Q: What chemical problem does this site pose for a binder?

A: The target is a bacterial ferritin-like domain-containing protein, and the site spans helices and a loop where lysines, arginines and glutamates mingle with tyrosines and aliphatic side chains. A binder has to accommodate both signs of charge and the nonpolar surface between them, while competing with water for every polar group.

Q: The target sequence is: MKKMKTLQDLFVEQLRDMYYAEKQMVKSLTKMVKKASSDKLKKSFEDHLSETEKQVERLEQVFEKLELTARGKTCHAMDGIIDEAKEIMNEDAEPSVLDAGLIAAAQKGEHYEIASYGTLRTYADMLGYKKISALLQETLDEEINTDKKLTKLAQTINQEAMETSGSSSSSGKSSSSKSSSGSSSSGSSSGSSSSSFGSR

The starting design, an 81-residue minibinder, is: SSERVDRAIDQLNEDLDALELRLDEIETEEQIAAVAARIRRIGRALIALARGEDDPLRARELRRLQRELGRLARIFAALVR

Predicted structure:
Amino acid sequence: MKKMKTLQDLFVEQLRDMYYAEKQMVKSLTKMVKKASSDKLKKSFEDHLSETEKQVERLEQVFEKLELTARGKTCHAMDGIIDEAKEIMNEDAEPSVLDAGLIAAAQKGEHYEIASYGTLRTYADMLGYKKISALLQETLDEEINTDKKLTKLAQTINQEAMETSGSSSSSGKSSSSKSSSGSSSSGSSSGSSSSSFGSR
Amino acid sequence: SSERVDRAIDQLNEDLDALELRLDEIETEEQIAAVAARIRRIGRALIALARGEDDPLRARELRRLQRELGRLARIFAALVR
């Protein structure tokens, strides 16, 4: 209900938006750890989950320094990103294909966070909040690093996903005039309905 | 079953999100009573799930939810004093 009159007001509203978004990301990463097949991807999501939990705490420190109660505000952008991740996690897909999709979904979240924290850091600087700006910069650097790690890991996982679809019979030298896929098999249909993770 | 527990954790996550948003809207004694009852219900559910949980990842999630409920309960207590 508050009218936004100042940059200070916008800064606080956007901090509340990010506080909500980070808490939603913790829930989503928890599900992604369970869903990922690649050990390297699981480890990457576990490391980032731990990092994100610290980032939630860091935002609570930001609110404390502002003498404000840490309260979230619904972030529709992050809710949409997470809904798309849930759709991928609910697909009946080959393990490497699912992992490729999980990385894509995670990187969408990282780029949203990179944009958001860059803005918040800049607002904090302009408002004279030097210590808060340093905290926000710390998170921004962590998100950039995570995005770089995911891009590198995607190179390997996307190649594996491509080789899985190419495991049907020898069509290699033929030009694109033929498509044969008589041996496609997805054995993951053993009735595993995914839990409705965070989809509500 | 682990799927039942996972669904219960998902519901508790949603309940905590809704609780946090309701704290911004408290204006009446009836709303205060409703929030207090919801905090107590969530607390009982978390205790019950934690007692039977041996999986380390679910236990970690339950501890996070317990800390979040504690945070929200403290905010609520400050608002009603």

How do they meet?

A: The binder presents its first and third helices, largely through charged side chains. Every structure here is computed, and every gain, loss or lack of change is an estimate rather than a measurement. Each mutant is compared with the baseline, the best design up to that point, and substitutions always refer to the binder.

Q: How is binding affected by N13->M?

A: Negatively, in the prediction. N13, on the first helix, rests against target K27, and methionine does the same. The longer, nonpolar side chain finds no new partner, though the contacts leave the loss itself unexplained.

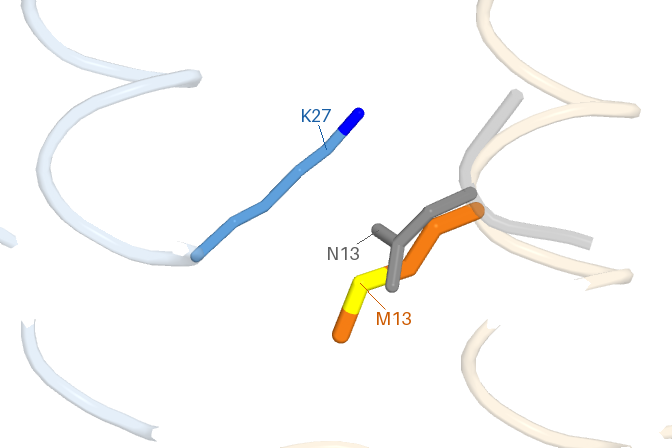
N13->M beside target K27, with the old side chain gray, the new one orange and target residues blue. The close-ups each come from a single predicted structure, whose polar contacts are dashed; the text follows the consensus of the predictions, so the two can differ.

Q: What does D10->N/Q11->N/D17->I do to affinity?

A: It reduces the predicted affinity. On the first helix, D10's salt bridge to target K31 becomes a hydrogen bond, and position 11 stays out of contact. D17 gives up a hydrogen bond to target Q24 and a salt bridge to K27, while isoleucine leans on target Y20. Binder E14 takes over the pairing with K27. Removing acids near lysines may be costly, but the substitutions cannot be judged separately here.

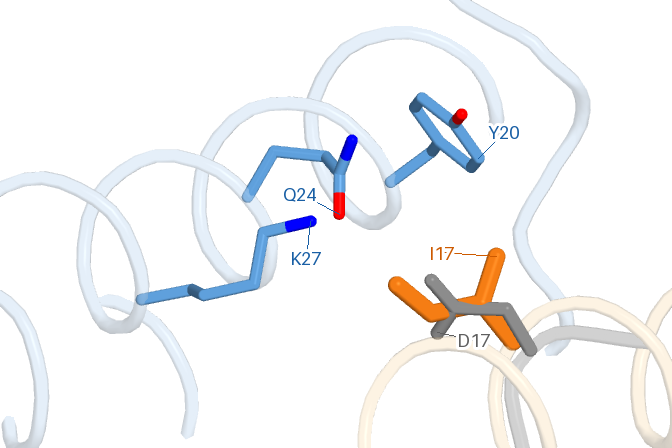
D17->I with target Y20, Q24 and K27.

Q: Does the R60->F mutant retain less affinity than the baseline?

A: No, it is predicted to retain about the same. R60, on the third helix, lies against target L49 and forms a salt bridge with E53. Phenylalanine packs against both, and binder R67 now pairs with E53, which may make up for the missing charge.

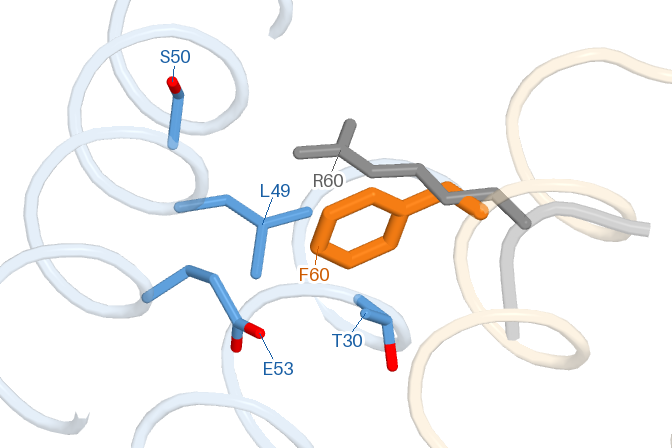
R60->F with target T30, L49, S50 and E53.

Q: Is R71->P likely to strengthen binding?

A: No, it probably weakens it greatly, according to the model. Binder R71, on the third helix, packs against and hydrogen-bonds to target Y19, pairs with target E60 and hydrogen-bonds to the backbone of A70. Proline keeps none of this, and binder E68 also loses its salt bridge to target K23. Proline lacks a backbone NH as well, so helix distortion may add to the damage.

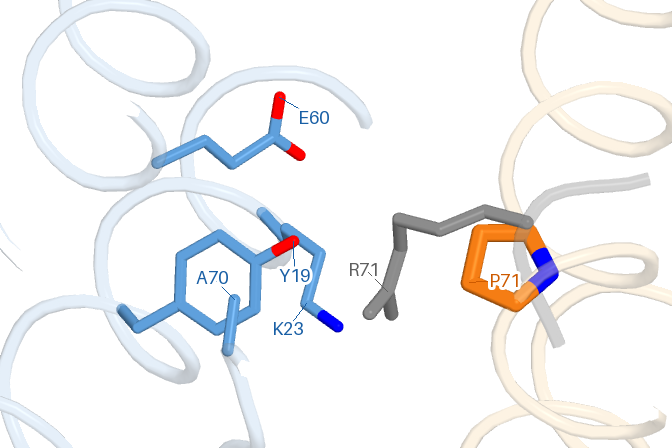
R71->P with target Y19, K23, E60 and A70.

Q: How would E14->D change engagement with the target?

A: It leaves predicted engagement essentially unchanged. E14, on the first helix, has no steady partner, and the shorter aspartate only grazes target K27. Elsewhere, binder R71 loses its salt bridge to target E60 and binder R58 sits near the like charge of target K34, with no evident net cost.

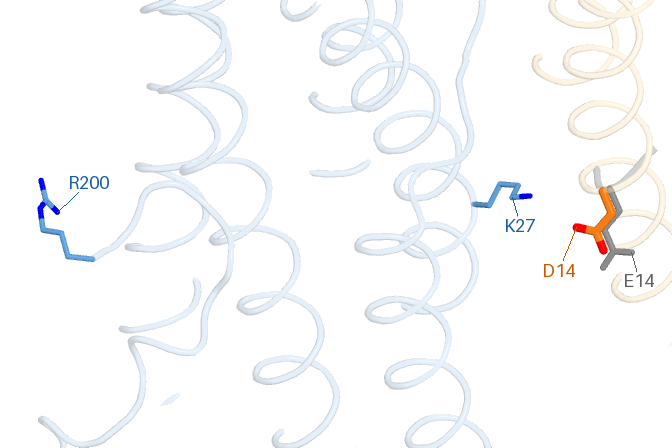
E14->D with target K27 and R200.

Q: How is binding affected by D17->E/E20->Q/R60->Y?

A: Very negatively, as modelled. In the baseline, D17 engages target Q24 and K27, R60 engages L49 and E53, and E20, on the first helix, pairs with target K23 and hydrogen-bonds to the G72 backbone. The mutant has no reliable placement, so its contacts cannot be read. Neutralizing E20 is one possible cause among the changes.

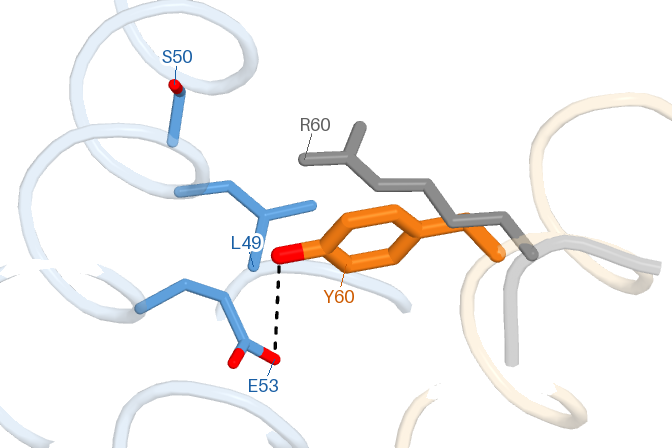
R60->Y with target L49, S50 and E53.

Q: What does D17->F do to affinity?

A: It leaves the computed affinity about where it was. The polar links to target Q24 and K27 give way to ring packing on target Y20, and binder R71 loses its pairing with target E60. The new packing may offset these losses, and the aspartate appears dispensable.

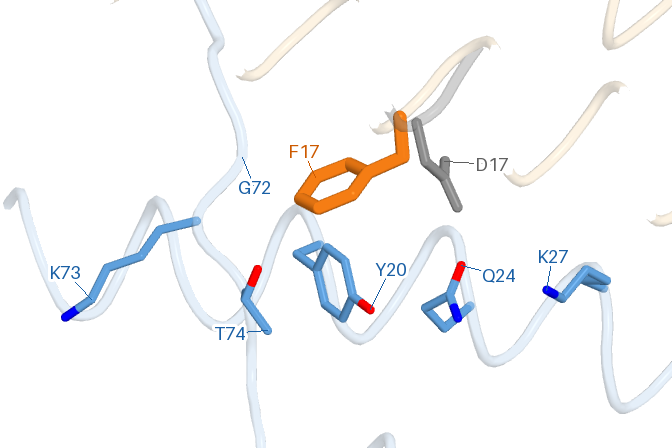
D17->F with target Y20, Q24, K27 and loop residues G72 to T74.

Q: Does the E20->D/R60->E/E61->D mutant retain less affinity than the baseline?

A: Yes, far less is predicted, and the model cannot dock it convincingly. E20 ordinarily reaches target K23 and G72, while E61, on the third helix, lies on target T30 and pairs with K34. Aspartates may be too short for those jobs, and an acid replacing R60 would face the negative charge of target E53. Any of these could contribute.

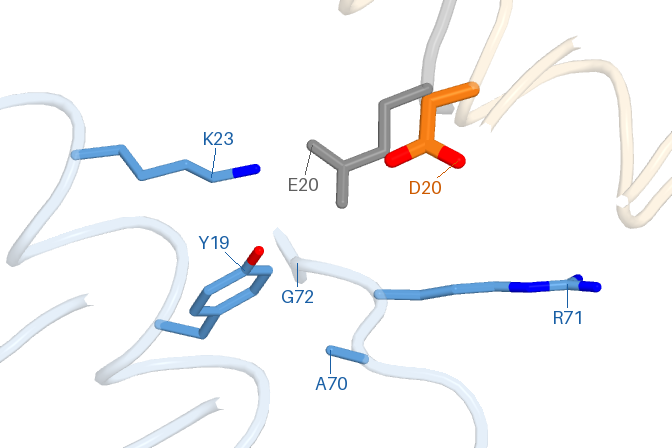
E20->D, with the mutant laid onto the baseline's pose, near target Y19, K23, A70, R71 and G72.

Q: Is E3->R likely to strengthen binding?

A: No, the prediction is neutral. At the start of the first helix, neither side chain holds a steady contact with the target, so the reversed charge probably has little to act on.

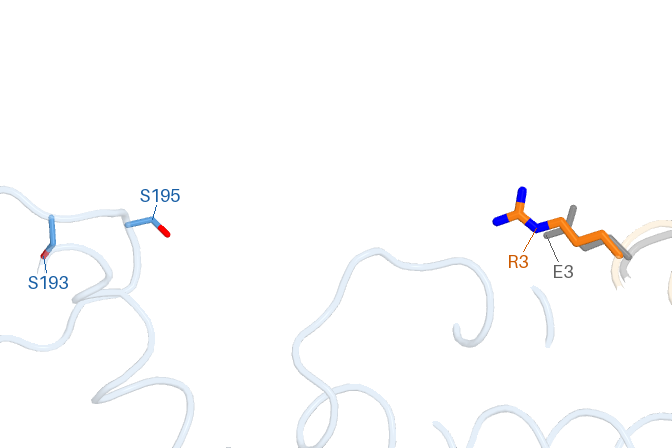
E3->R with target S193 and S195.

Q: How would D10->A change engagement with the target?

A: It weakens predicted engagement. The salt bridge to target K31 disappears, and alanine puts nothing in its place. This single substitution suggests that the acid matters, consistent with the earlier decline when D10->N was part of a group.

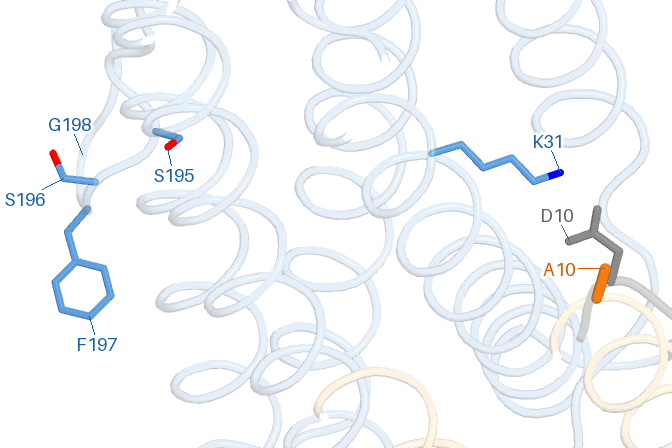
D10->A with target K31 and residues S195 to G198.

Q: How is binding affected by E14->Y?

A: It isn't, really, in the prediction. Tyrosine finds no lasting partner, just like the glutamate before it. An aromatic ring presumably adds little without a surface to cover.

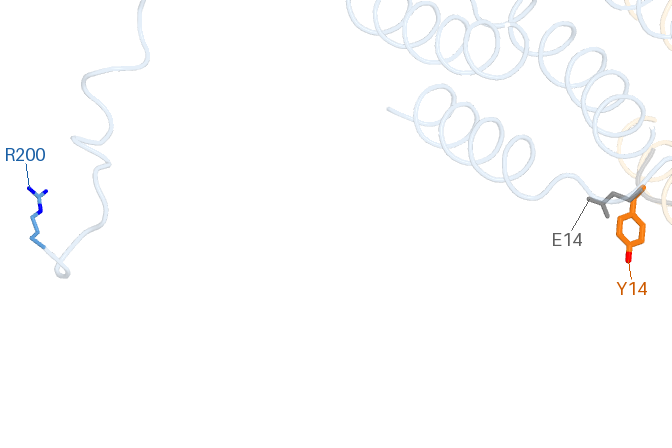
E14->Y with target R200.

Q: What does E61->Q/R64->F/L79->Q do to affinity?

A: It raises the predicted affinity, and this mutant becomes the baseline. The changes all lie on the third helix. Q61 stays against target T30 but drops the salt bridge to K34. F64 keeps the arginine's contact with target V26 and extends to V56, a natural match for a nonpolar ring. Q79 hydrogen-bonds to target R71, which leucine only brushed. Better packing and the new hydrogen bond are both plausible contributors, but no substitution can take the credit alone.

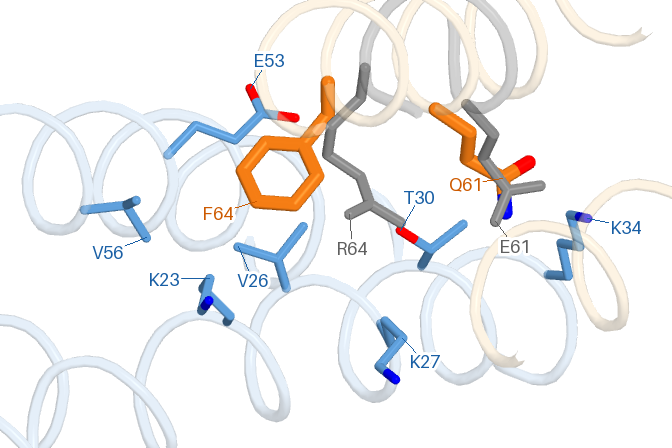
R64->F and E61->Q with target K23, V26, K27, T30, K34, E53 and V56.

Q: On this baseline, does the R60->F mutant retain less affinity?

A: No, it is predicted to hold more, and it is carried forward. R60 lay along target L49, S50 and E53, with a salt bridge to E53. F60 covers L49 and E53 and also reaches V26. Binder Q61 gains a hydrogen bond to target T30, and binder E20 shifts from target G72 to R71, while F64 leaves V56.

The same substitution was neutral earlier, so context matters. Perhaps F60 and F64, a helical turn apart, cover the patch around target V26 better together.

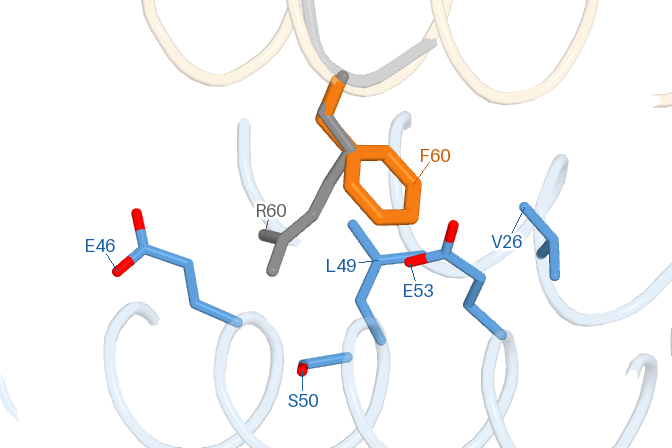
R60->F with target V26, E46, L49, S50 and E53.

Q: Is F60->Y likely to strengthen binding?

A: No, it is predicted to weaken it sharply. Tyrosine still packs on target L49 and E53 and even hydrogen-bonds to E53, but the V26 contact goes, as do binder E20's links to target R71. The hydroxyl may draw the ring away from the nonpolar patch, or cost more to strip of water than its hydrogen bond repays.

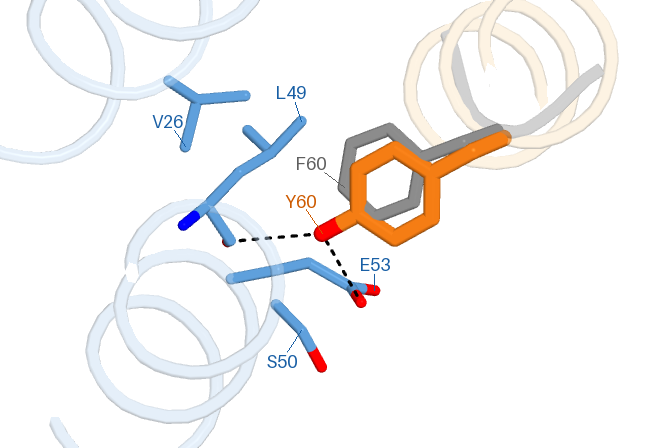
F60->Y with target V26, L49, S50 and E53.

Q: How would D10->I/F60->Y/R67->Q change engagement with the target?

A: It greatly weakens predicted engagement, leaving no trustworthy bound arrangement. The changes remove the acid paired with target K31, alter the ring on V26, L49 and E53, and take away the third-helix arginine that pairs with target E53 and E57. F60->Y is already damaging alone, so the cost of the others is unknown.

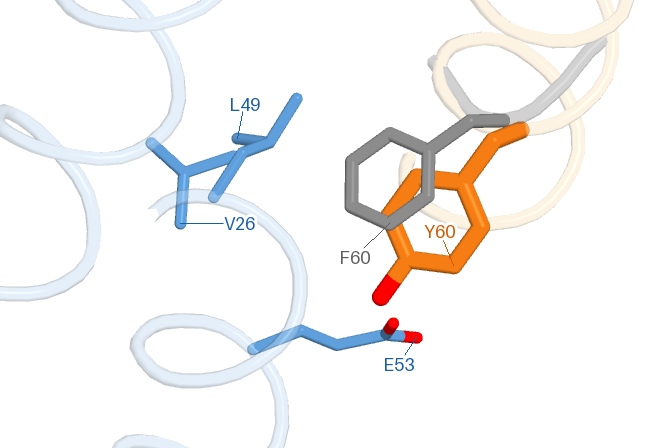
F60->Y, with the mutant laid onto the baseline's pose, near target V26, L49 and E53.

Q: How is binding affected by D17->T?

A: Positively, in the prediction, and this mutant is the new baseline. Threonine gives up the salt bridge to target K27 and only skims Y20 and Q24. The gains lie nearby: binder L21 settles against target Y20 and K73, and binder E20 trades its salt bridge to target R71 for a hydrogen bond to the G72 backbone. A small, neutral side chain may let this stretch of helix seat better, which the bulky phenylalanine, neutral on an earlier baseline, did not appear to do.

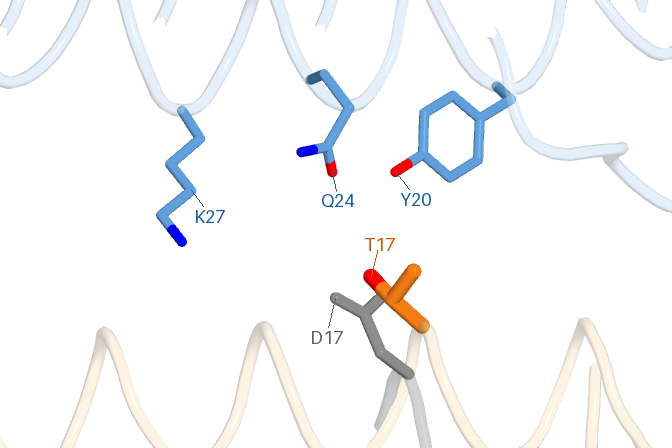
D17->T with target Y20, Q24 and K27.

Q: What does L21->R do to affinity?

A: It reduces the computed affinity. Leucine's packing on target Y20 and K73 is lost, and arginine finds no stable partner. Binder E20 regains its salt bridge to target R71, but binder R71 loses target E60 and sits near the like charge of target R71. A tyrosine ring and a lysine's hydrocarbon stem probably suit leucine better than another positive charge.

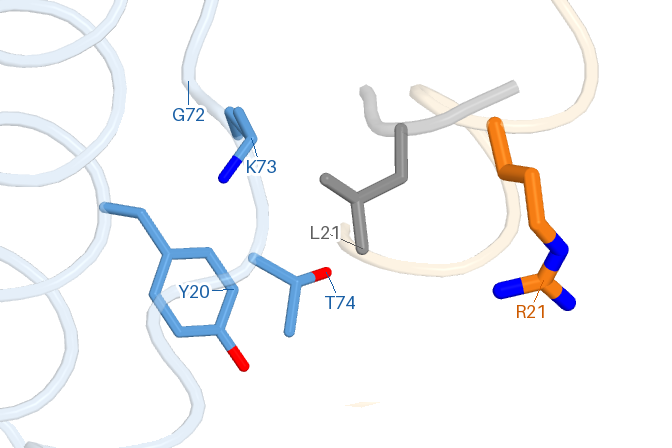
L21->R with target Y20, G72, K73 and T74.

Q: Which design comes out best overall?

A: The one carrying D17->T/R60->F/E61->Q/R64->F/L79->Q. It has a confidently modelled interface and is predicted to bind far better than the start.

Its sequence is: SSERVDRAIDQLNEDLTALELRLDEIETEEQIAAVAARIRRIGRALIALARGEDDPLRAFQLRFLQRELGRLARIFAAQVR

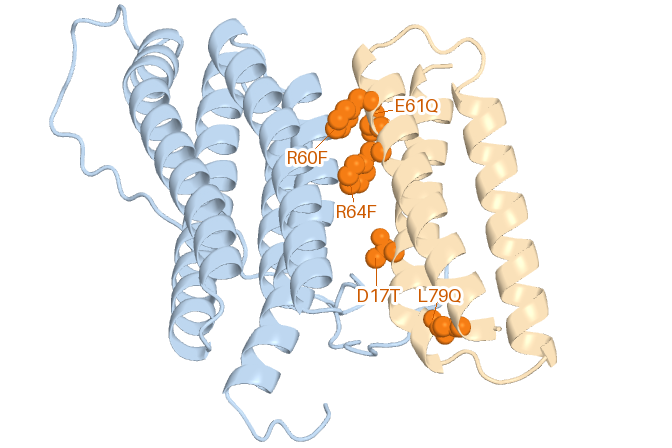
The final complex, with the target pale blue, the binder pale orange and side chains that differ from the start as orange spheres.

Q: So what does this target want from a binder?

A: The predictions favor nonpolar packing framed by well-placed charges. On the binder's third helix, that means phenylalanine at 60 over target V26, L49 and E53, and arginine at 71 against target Y19, E60 and A70. F64, Q61 and Q79 are supported only as a group. On the first helix, the predictions favor an acid at 10 for target K31, asparagine over methionine at 13, a small threonine at 17, and leucine at 21 against target Y20 and K73.

Binder E20 and R67 pair with target K23 and with E53 and E57, respectively. They look worth keeping, though neither is changed alone. Positions 3 and 14 tolerate the replacements tried.

The predictions disfavor tyrosine at 60, proline at 71, arginine at 21 and stripping the acid from 10. They also caution against prizing every polar contact, since the favored substitutions give up salt bridges while a mutant that gains a hydrogen bond at 60 fares far worse.